The target was a gamma-butyrobetaine hydroxylase-like N-terminal domain-containing protein from Pseudomonadota.

Target sequence: MCPDKPYEPWPDNIIYEASDRLLVIKFNSGEEFNLPAEYLRVESPSAEVMGHNGKKNIVYGRKFVGITNIEEVGNYAVRLIFDDLHDTGIYTWERLYELGQGYSENWKRYISELDKKGLSREP

Starting nanobody, numbered sequentially along the chain: DVQLVESGGGLVQAGGSLRLSCAASGFIFRFLVMYWGRQAPGKGREWVSFITGNSSRTAYASSVKGRFTISRDNAKNTLYLQMNNLKPEDTALYYCAKGFSTVPENPDSWGQGTQVTVSS

A model of the two together, with the target as the first chain:
Amino acid sequence: MCPDKPYEPWPDNIIYEASDRLLVIKFNSGEEFNLPAEYLRVESPSAEVMGHNGKKNIVYGRKFVGITNIEEVGNYAVRLIFDDLHDTGIYTWERLYELGQGYSENWKRYISELDKKGLSREP
Amino acid sequence: DVQLVESGGGLVQAGGSLRLSCAASGFIFRFLVMYWGRQAPGKGREWVSFITGNSSRTAYASSVKGRFTISRDNAKNTLYLQMNNLKPEDTALYYCAKGFSTVPENPDSWGQGTQVTVSS
């Protein structure tokens, strides 16, 4: 069988539940992800997070971060604007889908890295 | 370039009905939460109803629940408010708005509004 084309995620609904600080996205697969603002902040695809030479800079102290605005970028992504003034992360639909699918593993890895570096989620 | 244009307001007797429309452009309509709000003379703004992008969730202020129905047509980029059993206290400027949250807060963009006047 020939390789199938990868699933191309496309959102059916995007909503921010500010009281819970959750970005809720339903994709055309039927999957729905509840992505904490803290998680999205620490996994931001911006240069600040990605760092120089491809090594990620760990973001910490963001336990209570929220999203203050969501800006459309073309028809393929959103820019998330956080209340810690971080506004340089552009999240493609594919990236948000990957973040949704990988939440449990990514979050465990993040917590482990914080512990190893003696850092905290607390501001 | 965001534009929200309300229509369908007017003068109606108590007990009557009106259907409001909101034509939207300049943003990706199907993704966003859309709202109806109103402002009666001498009062502050009051949210009335919201509907999510895929219409899976709707909510209403207690003062209109059971009488008003919000809906949307994503193919036409149009938001609707069906208002039944109208009362004099429903007299207000009705406006539509867009946002990305269901938590009560001021929307990012507002239409100019359409006047609804309910006579006793």
């Amino acid at each position: 069988m020939c390789p199938d084309k990868p699933y191309e995620p496309w959102p059916d609904n995007i909503i921010y539940e500010a009281s819970d600080r959750l970005l809720v996205i339903k994709f055309n697969s039927g999957e729905e992800f509840n992505l904490p603002a803290e998680y999205l902040r620490v996994e931001s695809p911006s240069a600040e997070v990605m760092g120089h030479n491809g090594k990620k800079n760990i973001v910490y102290g963001r336990k209570f971060v929220g999203i203050t605005n969501i800006e459309e970028v073309g028809n393929y992504a959103v820019r998330l604007i956080f209340d810690d003034l971080h506004d340089t992360g552009i999240y493609t639909w594919e990236r948000l889908y990957e973040l949704g699918q990988g939440y449990s593993e990514n979050w465990k890895r993040y917590i482990s890295e914080l512990d190893k570096k003696g850092l905290s989620r607390e501001p | 370039d965001v534009q929200l244009v309300e229509s369908g307001g007017g003068l109606v007797q108590a007990g009557g009905s009106l259907r409001l429309s909101c034509a939207a452009s300049g943003f990706i309509f199907r993704f966003l939460v859309m709202y109806w709000g109103r402002q009666a003379p001498g009062k502050g703004r009051e949210w009335v109803s919201f509907i999510t992008g895929n219409s899976s969730r709707t909510a209403y202020a207690s003062s209109v629940k059971g009488r008003f129905t919000i809906s949307r047509d994503n193919a036409k980029n149009t938001l609707y408010l069906q208002m039944n059993n109208l009362k004099p206290e429903d007299t207000a400027l009705y406006y539509c708005a867009k946002g990305f949250s269901t938590v009560p807060e001021n929307p990012d963009s507002w239409g100019q509004g359409t006047q609804v006047t309910v006579s006793s």

All structures and effects on binding came from computed models of the complex, not from measurement.

The first mutant carried Thr102Trp in the binder's CDR3, where threonine lay against target Ile15 and hydrogen-bonded to target Glu17. The modelled interaction got weaker, and the starting design remained the parent. No reliable binding pose emerged, so the new contacts were unknown, but the bulky indole may have been a poor fit for a site occupied by a small hydroxyl-bearing residue.

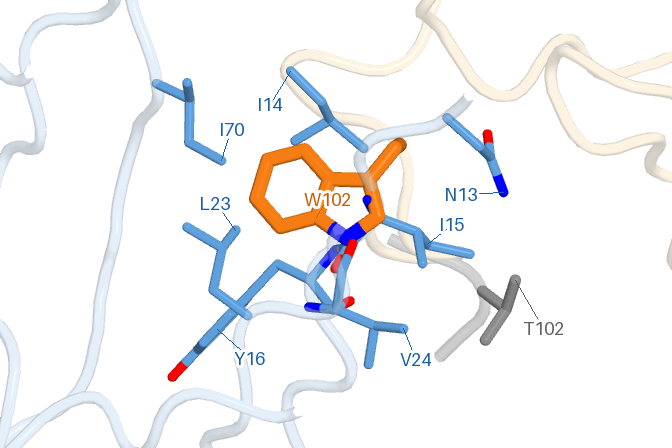
Thr102Trp overlaid on the parent's pose, with the old side chain gray, the new one orange, and target residues including Ile14, Ile15 and Tyr16 blue. Only one of the repeated predictions is pictured each time, with dashes for its possible hydrogen bonds; the discussion ignores those that don't recur across predictions.

In CDR1, Phe31Ile replaced a ring that rested on target Pro11, Ile14 and Trp93. This mutant outperformed the parent in silico and took its place. Isoleucine still touched Pro11 and Trp93, and its backbone now hydrogen-bonded to that of Ile14. The smaller hydrophobic side chain probably let the loop draw close enough to pair with the target strand.

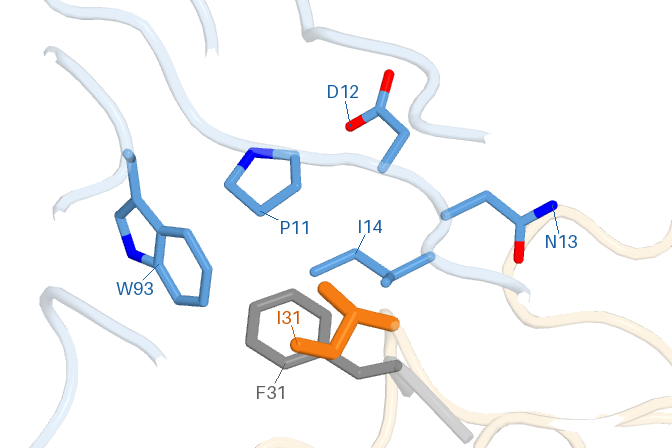
Phe31Ile with target Pro11, Ile14 and Trp93.

Phe100Lys altered a CDR3 residue that contacted target Ile14, Ile70 and Glu72 and shared a main-chain hydrogen bond with target Tyr16. The mutation was expected to reduce affinity greatly and was dropped. The mutant could not be placed on the target with confidence. Although lysine might have been attracted to Glu72, it was presumably a poor substitute for a ring covering two isoleucines.

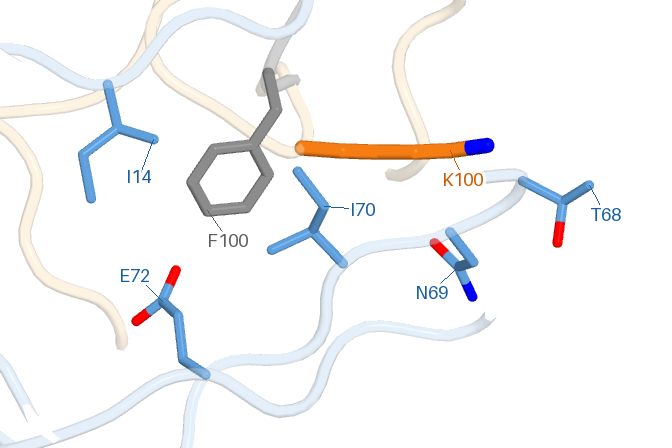
Phe100Lys overlaid on the parent's pose, near target Ile14, Ile70 and Glu72.

Leu32Arg changed a CDR1 leucine that only grazed target Glu72. The modelled interaction got stronger, and the mutation joined Phe31Ile in the parent. Arginine formed a salt bridge with Glu72, so the gain likely came from giving this acidic group a positive partner long enough to reach it.

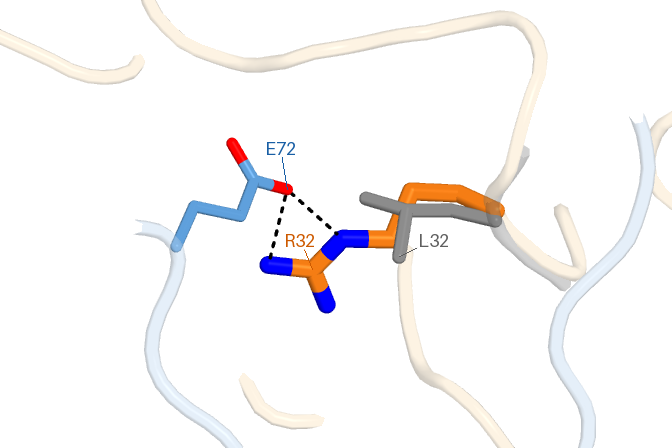
Leu32Arg beside target Glu72.

Binder Ser101, in CDR3, made only marginal contact with target Tyr16. The Ser101Phe mutant underperformed badly in silico and was set aside. Phe101 met target Ile14, Ile70 and Glu72 and paired with the backbone of Tyr16, the role previously seen for Phe100, while binder Thr102 came against Tyr16 and Ile70. Binder Ile31, Thr52 and Asn54 lost their packing against target Ile14, Ile15 and Asn13, respectively. CDR3 appeared to have slipped by one residue, at the expense of the other loops.

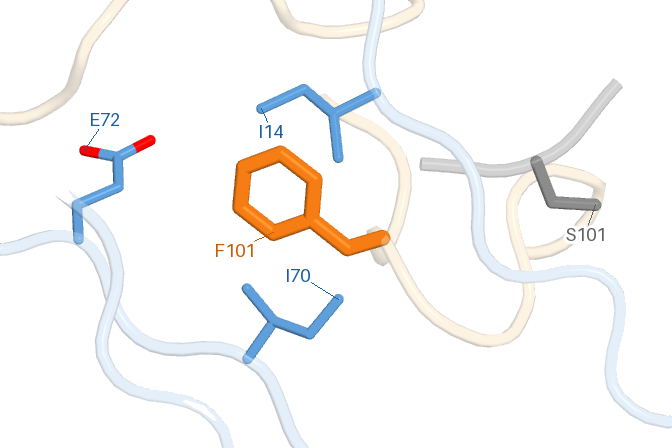
Ser101Phe with target Ile14, Ile70 and Glu72, the parent overlaid on the mutant's pose.

Ile28Ser replaced a CDR1 residue that nestled against target Glu72 and Asn75 and hydrogen-bonded to Glu72 through its backbone. The modelled interaction became much weaker, so isoleucine stayed. Serine kept the backbone bond and added another hydrogen bond to Glu72, but the packing disappeared, as did that of binder Arg30 against target Trp10. The new polar contact apparently could not make up for the lost nonpolar surface.

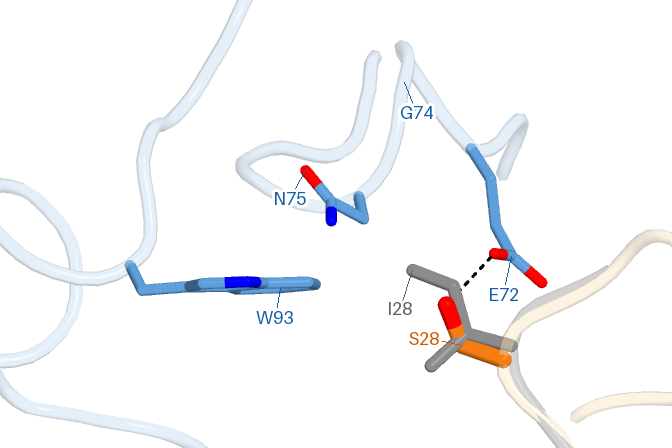
Ile28Ser with target Glu72, Gly74, Asn75 and Trp93.

In CDR2, Asn54Asp changed a residue lying against target Asn13. The mutation was expected to enhance affinity and was carried forward with Phe31Ile and Leu32Arg. Aspartate stayed against Asn13, hydrogen-bonded to it and formed a salt bridge with target Lys26. Adding a complementary charge with almost no change in shape seemed to outweigh the accompanying loss of contact between binder Arg30 and target Trp10.

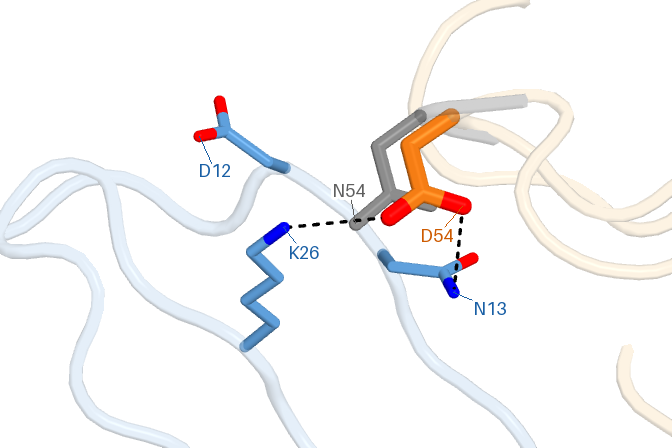
Asn54Asp with target Asp12, Asn13 and Lys26.

Ile28Leu exchanged the binder isoleucine beside target Glu72 and Asn75 for its isomer. Predicted affinity was essentially unchanged, and the parent was retained. Leucine preserved the packing and the backbone hydrogen bond and also reached target Trp93. An aliphatic side chain of the same size seemed to serve equally well, with no clear benefit from the extra contact.

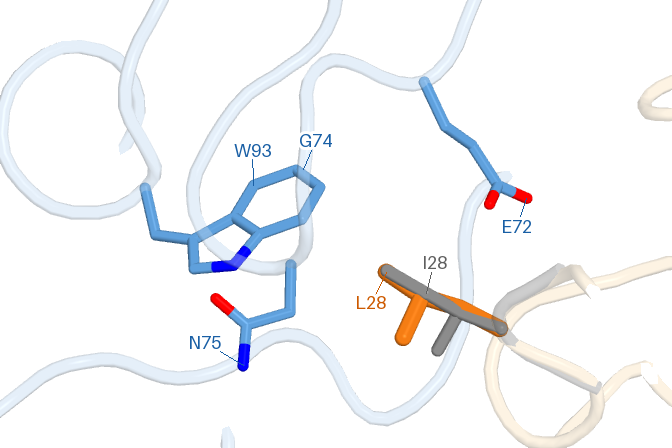
Ile28Leu with target Glu72, Asn75 and Trp93.

Glu105Asn removed a negative charge from a CDR3 position that had no consistent contact with the target. The mutant performed on a par with the parent in silico and was not adopted. Asparagine found no lasting partner either, which probably explained the indifference.

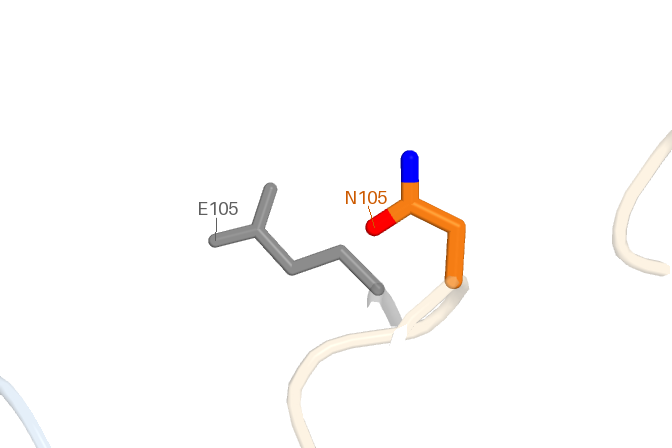
Glu105Asn, with no target residue near enough to be drawn.

Ile28Ser was tried again, now in the parent containing Asp54, where isoleucine still leaned on target Glu72 and Asn75. Once more it was expected to reduce affinity sharply and was rejected. Serine made the same hydrogen bonds to Glu72 without the packing. Since this parent already lacked the contact between binder Arg30 and target Trp10, the penalty probably arose at position 28 itself.

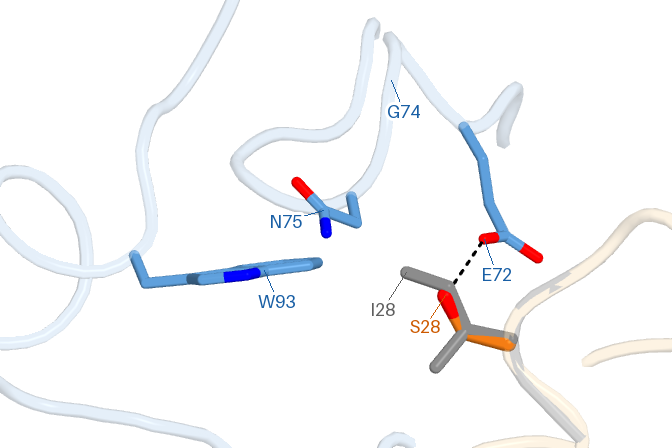
Ile28Ser in the Asp54 background, with target Glu72, Asn75 and Trp93.

Arg30Leu replaced a CDR1 arginine that hydrogen-bonded to the backbone of target Pro11 and formed a salt bridge with target Asp12. The mutant underperformed in silico, leaving the parent in place. Leucine merely brushed target Trp10, Pro11 and Asp12. The likely cause was that its side chain offered neither a charge nor a hydrogen-bond donor.

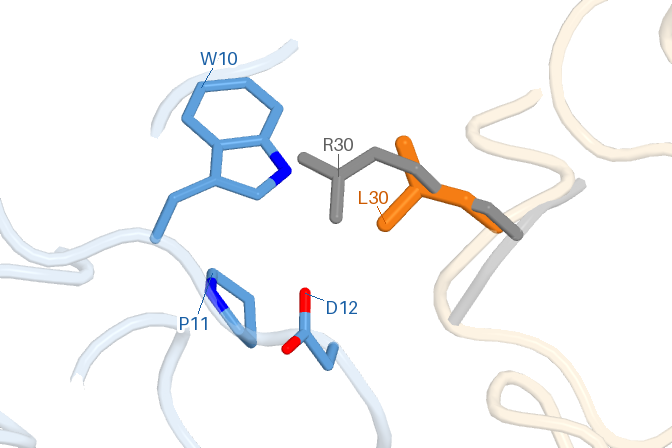
Arg30Leu with target Trp10, Pro11 and Asp12.

Binder Ile31 by now touched target Pro11 and Ile14 and retained its main-chain bond to Ile14. With Ile31Pro, the modelled interaction got weaker, and the mutation was discarded. Proline kept those contacts and added one with target Asn13. Binder Arg30, Asp54 and Ser101 gained contacts too, but Thr102 lost its hydrogen bond to target Glu17. These changes did not clearly explain the result, although the rigid proline ring may have strained CDR1.

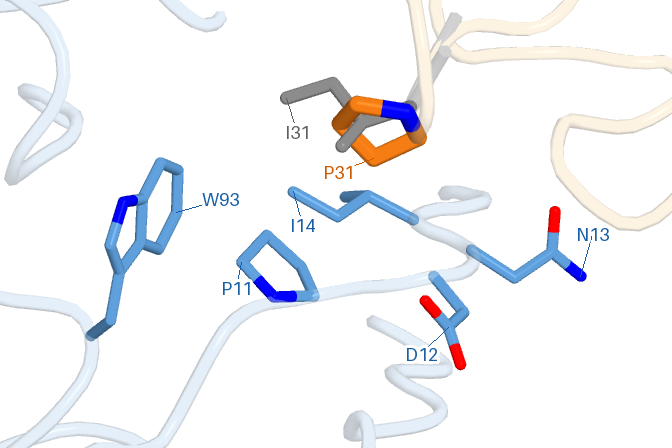
Ile31Pro with target Pro11, Asn13, Ile14 and Trp93.

Ile28Gln put a longer, amide-bearing side chain where the binder's isoleucine met target Glu72 and Asn75. It underperformed by a wide margin in silico and was not kept. Glutamine maintained the packing and the backbone bond and added a hydrogen bond to the main chain of Asn75, while binder Ser101 gained one to that of target Tyr16. The contacts alone did not account for the loss; one possibility was the cost of stripping water from the amide.

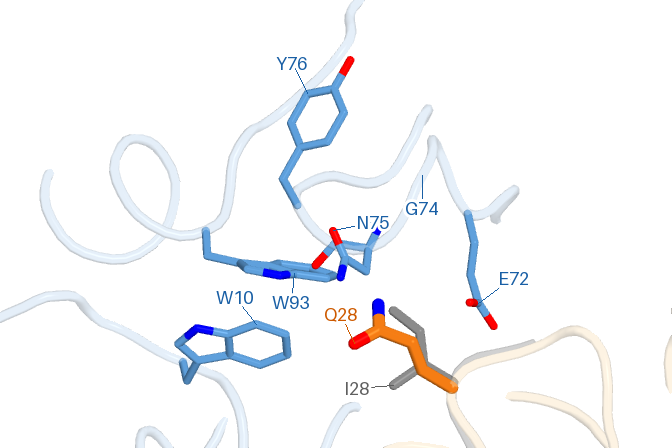
Ile28Gln with target Trp10, Glu72, Asn75, Tyr76 and Trp93.

Ile28Phe introduced an aromatic ring at the same site against target Glu72 and Asn75. The modelled interaction got far weaker, and the parent stood. Phenylalanine kept the backbone bond and touched target Asn75 and Trp93, but no longer lay against Glu72. Hydrophobicity alone thus seemed insufficient, perhaps because the ring was too large or too flat.

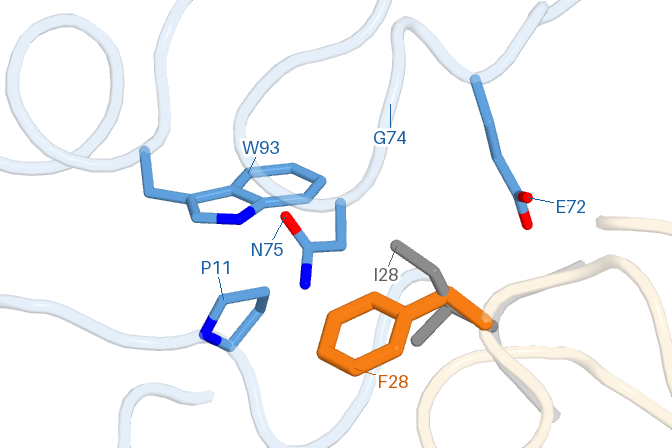
Ile28Phe with target Pro11, Glu72, Asn75 and Trp93.

Ile28Asn substituted a short amide for the isoleucine contacting target Glu72 and Asn75. It was expected to reduce affinity and was not carried forward. Only the backbone hydrogen bond to Glu72 survived. This fitted a preference for a medium-sized aliphatic residue, though the contacts did not reveal why asparagine cost less than serine or glutamine.

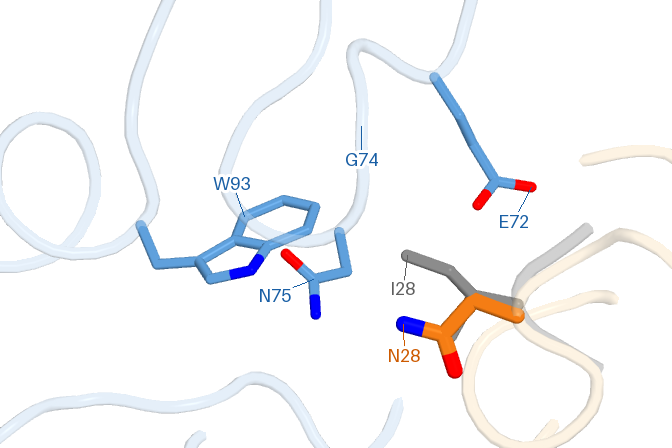
Ile28Asn with target Glu72, Gly74, Asn75 and Trp93.

The best design of the series combined Phe31Ile, Leu32Arg and Asn54Asp. It far outperformed the starting nanobody in silico, and its interface was predicted with confidence.

Its sequence was: DVQLVESGGGLVQAGGSLRLSCAASGFIFRIRVMYWGRQAPGKGREWVSFITGDSSRTAYASSVKGRFTISRDNAKNTLYLQMNNLKPEDTALYYCAKGFSTVPENPDSWGQGTQVTVSS

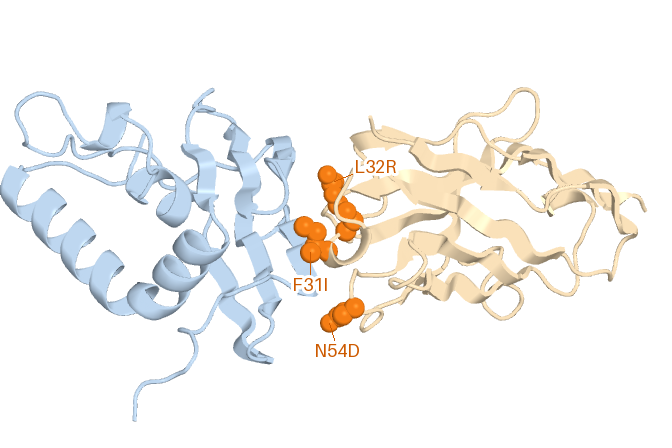
The whole final complex, with the target pale blue, the binder pale orange, and the side chains introduced by Phe31Ile, Leu32Arg and Asn54Asp as orange spheres.

Overall, the predictions favored a binder that paired with the target strand running from Asp12 to Glu17, through backbone hydrogen bonds from binder Ile31 to target Ile14 and from binder Phe100 to target Tyr16. Nonpolar side chains did best when sized to their sites: isoleucine at binder position 31, isoleucine or leucine at 28, and phenylalanine at 100, covering target Ile14 and Ile70. Around these lay complementary charges, with binder Arg30, Arg32 and Asp54 meeting target Asp12, Glu72 and Lys26, respectively, while the small, polar Thr102 hydrogen-bonded to target Glu17. Binder Thr52, Gly53 and Arg57 also contacted the strand, but their contributions were not tested.

The models disfavored polar or aromatic residues at binder position 28, proline at 31, leucine at 30, lysine at 100, and bulky rings at 101 or 102. Additional contacts did not by themselves raise predicted affinity; the favored mutations were those that appeared to match the local shape or charge while leaving the binding pose intact.